A leucine lay on a strand of the target, a Tat pathway signal sequence domain protein, in a site where nonpolar side chains were mixed with a few acidic and polar ones. The binder was a nanobody. Every structure and outcome described here was computed, so the verdicts reflect predicted interface scores and not measured affinities.

Target sequence: MLTRLSPYSPLSFALALFASATSSQAQDAAADVMLELNRVDQIDTACRLTFMARNGLAEDIGSFALETVLIDAEGRVAQLTVFDFGALPAGTPRVRQFDLAELRCDTLGRVLINGVAECAGPVDCAERLRFETRTELELIG

Starting nanobody: EVQLVESGGGLVQAGESLRLSCAASGSTDNIRITGWYRQPPGKQREGVAAITSDGKTYYAESVKGRFAISKANAKNTVYLQMNSLRPEDTAVYYCKVVQLRSDYWGQGTQVTVSS

Predicted complex (target, then binder):
Amino acid sequence: MLTRLSPYSPLSFALALFASATSSQAQDAAADVMLELNRVDQIDTACRLTFMARNGLAEDIGSFALETVLIDAEGRVAQLTVFDFGALPAGTPRVRQFDLAELRCDTLGRVLINGVAECAGPVDCAERLRFETRTELELIG
Amino acid sequence: EVQLVESGGGLVQAGESLRLSCAASGSTDNIRITGWYRQPPGKQREGVAAITSDGKTYYAESVKGRFAISKANAKNTVYLQMNSLRPEDTAVYYCKVVQLRSDYWGQGTQVTVSS
Repeated sequence: MLTRLSPYSPLSFALALFASATSSQAQDAAADVMLELNRVDQIDTACRLTFMARNGLAEDIGSFALETVLIDAEGRVAQLTVFDFGALPAGTPRVRQFDLAELRCDTLGRVLINGVAECAGPVDCAERLRFETRTELELIG
Repeated sequence: EVQLVESGGGLVQAGESLRLSCAASGSTDNIRITGWYRQPPGKQREGVAAITSDGKTYYAESVKGRFAISKANAKNTVYLQMNSLRPEDTAVYYCKVVQLRSDYWGQGTQVTVSS
């Protein structure tokens, strides 16, 4: 009498359920839109800001634009503008440059992201923004 | 295209008031920020005040409490009320309009404050 002495009869499949749960939690913790102020360069009379933007959300951003306040080293408002990053596909880093006309870079102290002017797709873009800088300028929101 | 017409500049005595107007025409539907900048004699242009499409306002520290920016949406016009004027407020004042992908500047209006 050959019984079904399958080596899987203790049912090792219980382990698979725990692996699925951990994967979900790790992905949720990484979901943000990262903005890094990467370089600042004086180009003639304009100050050029170079950003690296990474959309870490699950959804593509079809159009992304930020109301931005430029603040000088003495804490004065130097300029208000909109930085249009364009499309930010999910997971793909993008480099964007913005020239601030008639502005000396060495007078700036910080870049304040005042709000989201446009974010086509995701509904909670502002809550998901994260800021970094590789420059002497602060980038805050 | 957006066209800007500034008005309301002039010569005043210290302590007096002026109101500047910036009237926008053309493709005005998507203006995000309207701002006032000034260029004092022999100095670089500097920001004075700005207003966003949702009505938030921003001021340079040197004018906070003395100047007030406002808008009349039905007229596509932004105002700068300048109170308690000082000689150091003497400058050419420029209006700037910021849209999603473009900026426009006015030609400027002179403000002169004598002591």

Residues are numbered sequentially along each chain, not by an antibody scheme. The starting design, which served as the first running best, could not be placed reliably on the target.

Trial 1 changed V to F at position 98, in the binder's CDR3, where no contacts could be assigned to the valine. The mutant ranked lower. Its placement was also uncertain, so no interaction could be blamed for the cost of the larger side chain.

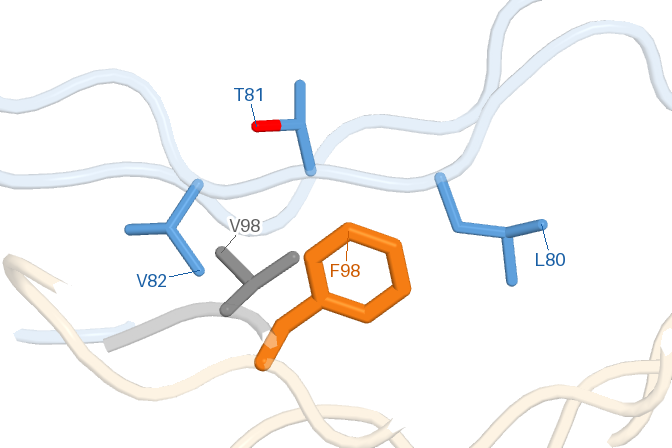
V to F at binder position 98, with the old side chain in gray, the new one in orange, and target residues L80, T81 and V82 in blue. The close-ups each come from a single predicted structure, whose polar contacts are dashed; the text follows the consensus of the predictions, so the two can differ.

Trial 2 changed T to I at position 28, replacing a small polar CDR1 residue that had no known partner. The mutation was predicted to be tolerated, ranking about level with the start, and was not kept. The added nonpolar surface did not settle the binder into a pose.

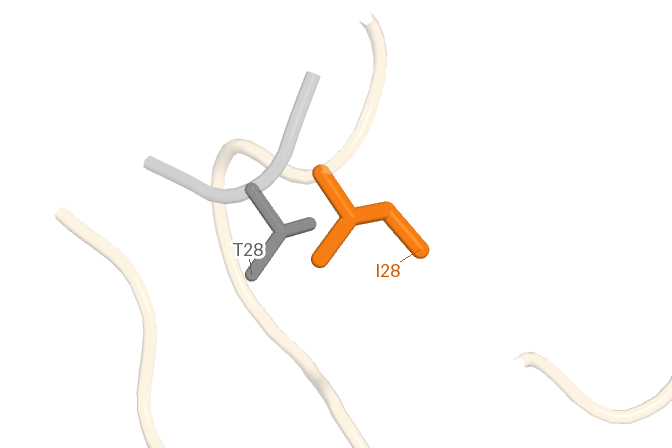
T to I at binder position 28, with no target residue near enough to be drawn.

Trial 3 returned to the CDR3 valine with V to E at position 98. This was predicted to weaken binding, and the binding mode remained unresolved. Neither an aromatic ring nor a negative charge had matched valine here, for reasons the models did not reveal.

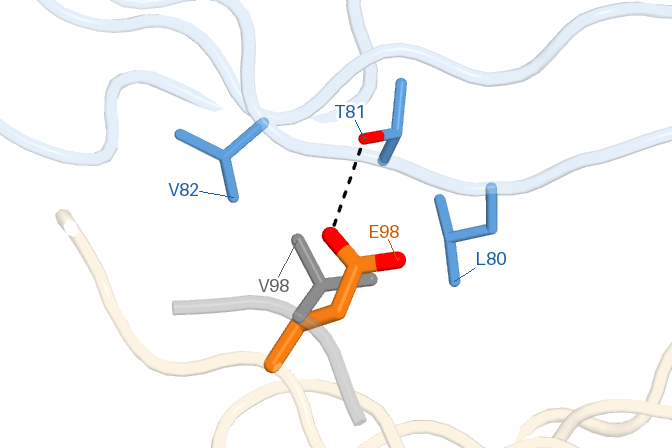
V to E at binder position 98, shown with target residues L80, T81 and V82.

Trial 4 combined T to K at position 52 in CDR2 with L to F at position 100 and R to N at position 101 in CDR3. None of the old residues had dependable contacts. The combination was inferior by the score. It gave no trustworthy pose either, and the loss could not be traced to any one mutation.

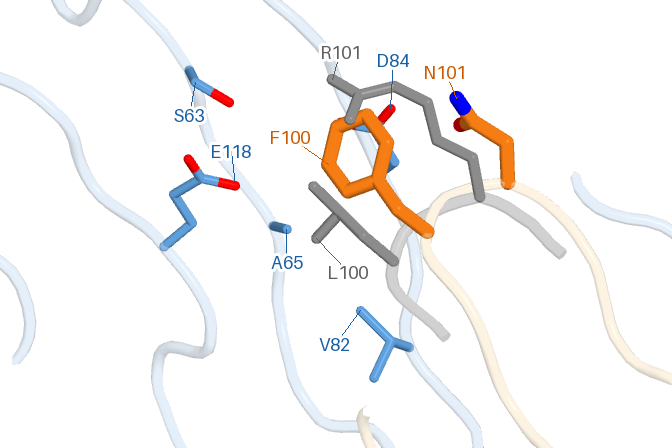
L to F at binder position 100 and R to N at position 101, shown with target residues S63, A65, V82, D84 and E118.

Trial 5 changed T to F at position 52 alone, again from a threonine with no assignable contacts. The design ranked far higher and became the running best. The binder now had a credible pose, with its F52 resting against target E67, V69 and N114. A phenyl ring can cover both a valine and the carbon portions of polar side chains, so it probably supplied an anchor that threonine was too small to provide.

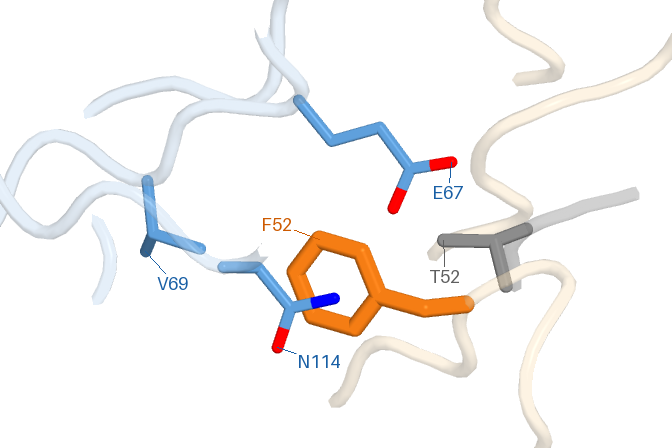
T to F at binder position 52, shown with target residues E67, V69 and N114.

Trial 6 changed F to Y at position 52, adding a hydroxyl to the ring that lay on target E67, V69 and N114. This was predicted to destabilize the complex severely. The tyrosine kept those neighbors and even formed a hydrogen bond to the backbone of target T68. In this pose and sequence background, the bond may not have repaid the cost of taking the hydroxyl out of water.

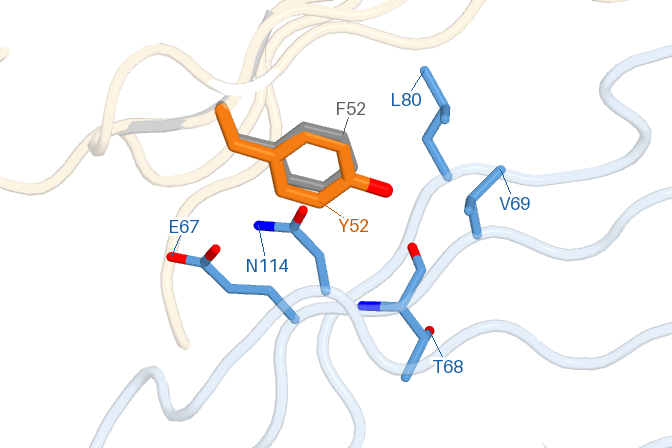
F to Y at binder position 52, shown with target residues E67, T68, V69, L80 and N114.

Trial 7 made three CDR2 mutations: F to V at position 52, S to R at position 53 and K to T at position 56. Alongside the ring's contacts, binder S53 had hydrogen-bonded to target E67, and binder K56 had grazed target N114. The variant ranked far lower, and its pose was no longer reliable. Losing the ring was a plausible cause, although the other two mutations could have contributed.

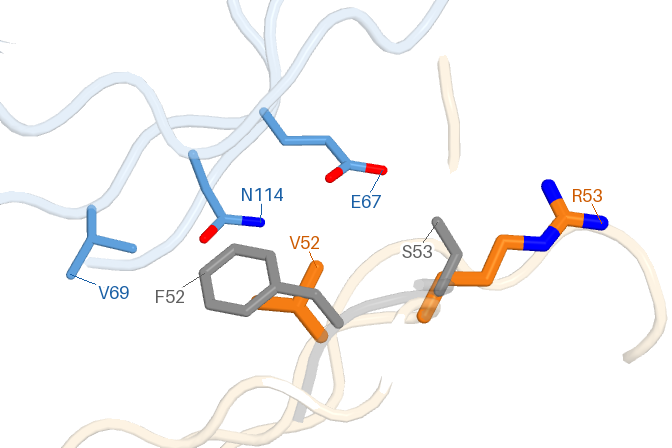
F to V at binder position 52 and S to R at position 53, shown with target residues E67, V69 and N114.

Trial 8 changed A to Y at position 50, where the CDR2 alanine sat against target L80. The mutation was predicted to be highly damaging. The tyrosine reached target V77 and L80, but the binder's framework lost its hold on both. Its Y37 no longer touched L80 or bonded to that residue's backbone, and its G47 lost a backbone-to-backbone hydrogen bond with V77. The bulky ring probably wedged apart surfaces that a methyl group had allowed to meet.

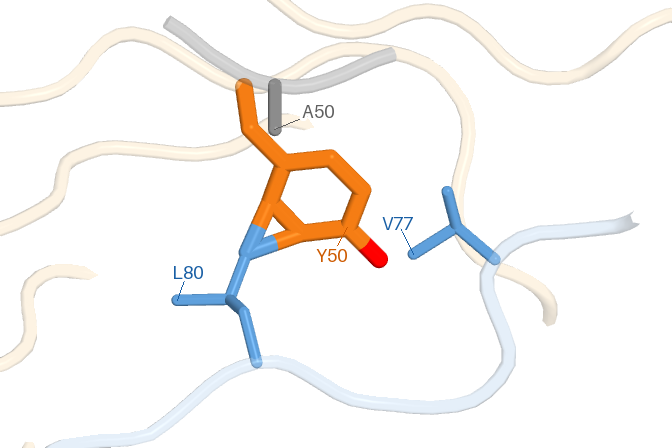
A to Y at binder position 50, shown with target residues V77 and L80.

Trial 9 changed K to L at position 56, whose lysine only brushed target N114. The design ranked lower. Leucine made the same marginal contact, which suggested that a nonpolar side chain had little to gain beside this amide.

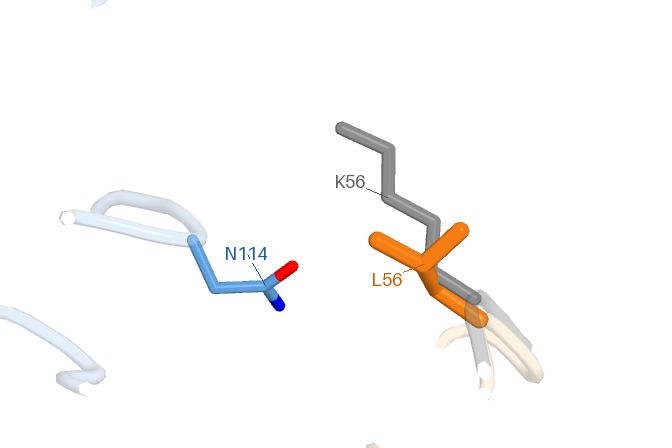
K to L at binder position 56, shown with target residue N114.

Trial 10 changed Y to D at position 58. This CDR2 tyrosine had covered a nonpolar patch formed by target I71, V77 and L112. Binding was predicted to weaken greatly. The aspartate only skimmed target V69, I71 and L112, and it probably both sacrificed packing and put a charge near a greasy surface.

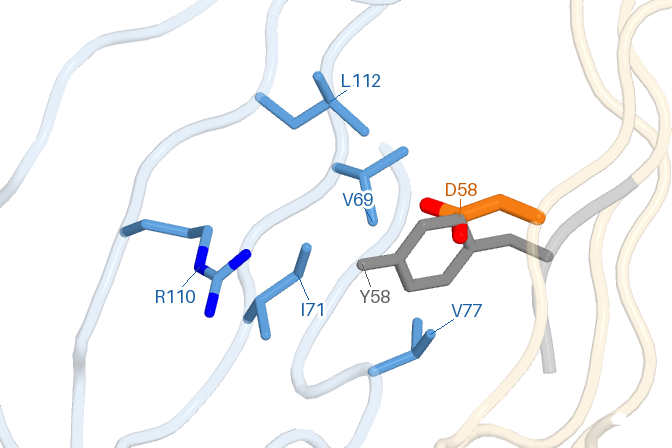
Y to D at binder position 58, shown with target residues V69, I71, V77, R110 and L112.

Trial 11 combined R to K at position 32, I to P at position 33 and L to V at position 100. In CDR1, R32 had lain against target E67, V82 and A117, bonding to the A117 backbone, while I33 had touched target L80 and T81. In CDR3, L100 had met target E118. The result was inferior by the score.

Binder K32 had no lasting partner, although P33 met target E67 and L80, and V100 met target A65, V82, D84 and E118. Binder F52 gained contact with target T68 and L80, and binder D54 bonded to target N114. However, framework Y37 lost its packing against target L80, and framework G47 lost its bond to target V77. The losses apparently outweighed the gains, but no single mutation could be held responsible.

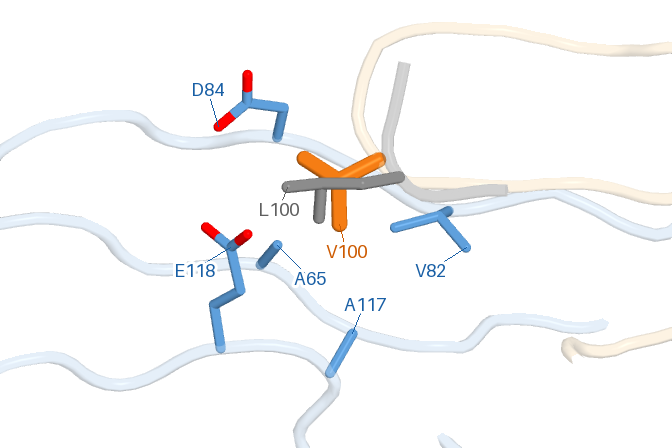
L to V at binder position 100, shown with target residues A65, V82, D84, A117 and E118.

Trial 12 changed Y to A at position 58, removing the ring from target I71, V77 and L112 without adding a charge. It ranked far below the running best. Alanine made no persistent contact with the target. Taken with the aspartate result, this pointed to lost aromatic packing as the shared problem.

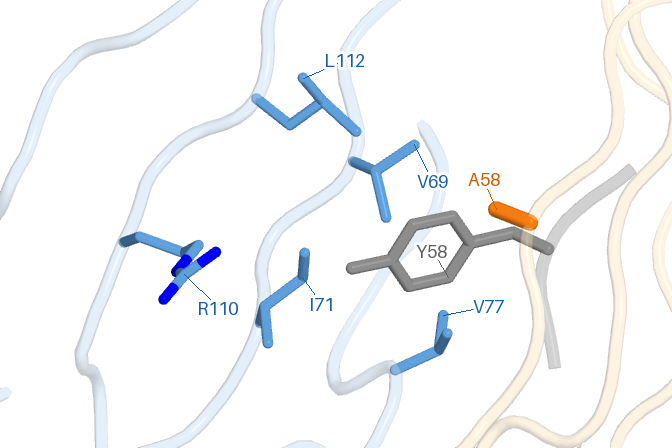
Y to A at binder position 58, shown with target residues V69, I71, V77, R110 and L112.

Trial 13 changed Q to N at position 99, shortening a CDR3 side chain that scarcely reached target V82. This was predicted to destabilize the complex strongly. Asparagine kept the faint contact, while binder K56 settled against target N114 and bonded to its backbone. These contacts did not explain so large a drop.

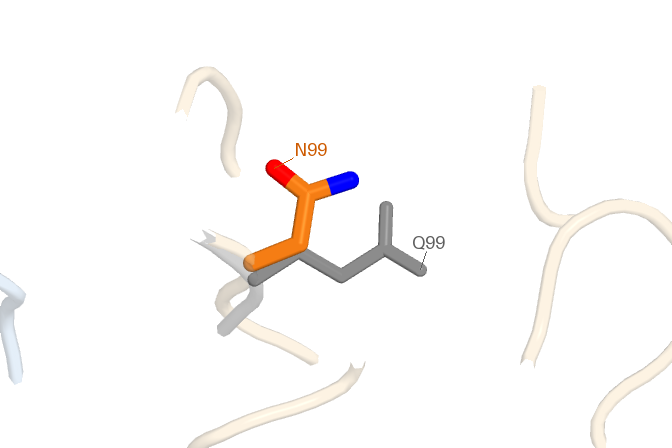
Q to N at binder position 99, with no target residue near enough to be drawn.

Trial 14 changed K to N at position 56, where the lysine of the running best lightly touched target N114. The mutation was predicted to strengthen binding and was carried forward alongside F52. The new asparagine formed a hydrogen bond to target N114. A short amide probably suited this polar spot better than a long, flexible lysine or a leucine, whose side chain cannot form such bonds.

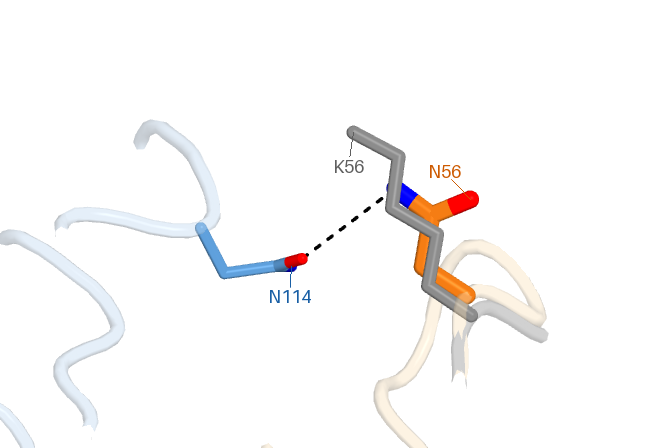
K to N at binder position 56, shown with target residue N114.

Trial 15 combined I to L at position 33, F to Y at position 52 and D to G at position 54. The isoleucine had touched target L80 and T81, the phenylalanine had rested on target E67, V69 and N114, and the aspartate had sat near the like charge of E67. The combination was superior by the score and became the running best.

The pose shifted. Binder L33 still met target L80 and T81, Y52 lay against target E67 and V82, and G54 had no regular partner. Binder R32 left target E67 and A117 and formed a salt bridge with target D84. Binder N56 now touched and hydrogen-bonded to target E67, while binder S53 lost its bond to it. Removing the aspartate may have relieved repulsion, and the shift may have accommodated the tyrosine that had been so costly in trial 6. The gain, however, could be credited only to the three mutations together.

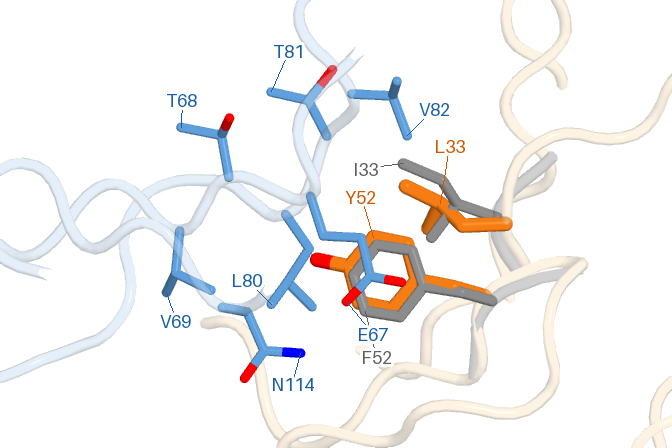
F to Y at binder position 52 and I to L at position 33, with the old binder laid onto the new pose and target residues E67, T68, V69, L80, T81, V82 and N114 drawn.

The design from trial 15 was the best overall. It carried L33, Y52, G54 and N56, ranked far higher than the start, and had a confidently predicted interface.

Final nanobody: EVQLVESGGGLVQAGESLRLSCAASGSTDNIRLTGWYRQPPGKQREGVAAIYSGGNTYYAESVKGRFAISKANAKNTVYLQMNSLRPEDTAVYYCKVVQLRSDYWGQGTQVTVSS

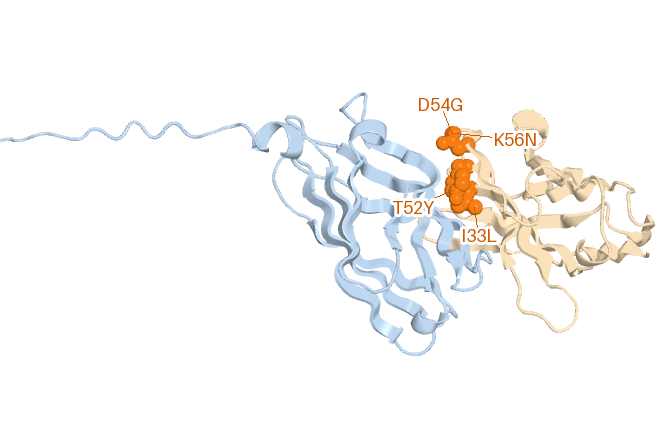
The whole final complex, with the target in pale blue, the binder in pale orange, and the side chains that differ from the start as orange spheres.

Against this target, the predictions favored a binder that covered the nonpolar strand surface with CDR2 aromatics. Binder Y58 finally spanned target V69, V77, L80, L112 and N114. Binder position 52 favored a ring beside target E67: phenylalanine in the earlier pose, with tyrosine succeeding only in company with L33 and G54. Around target L80, the favored arrangement had an aliphatic residue at binder position 33 and a small one at 50, with framework Y37 and G47 bonding to the target backbone. Polar support came from the binder's N56 amide at target E67, its R32 at target D84, and its T57 backbone at target N114.

The predictions argued against bulk at binder position 50, small or acidic replacements at 58, leucine at 56 and, less certainly, a negative charge at 54 near target E67. They also favored keeping V98 and Q99 in CDR3, although the contacts gave no clear reason.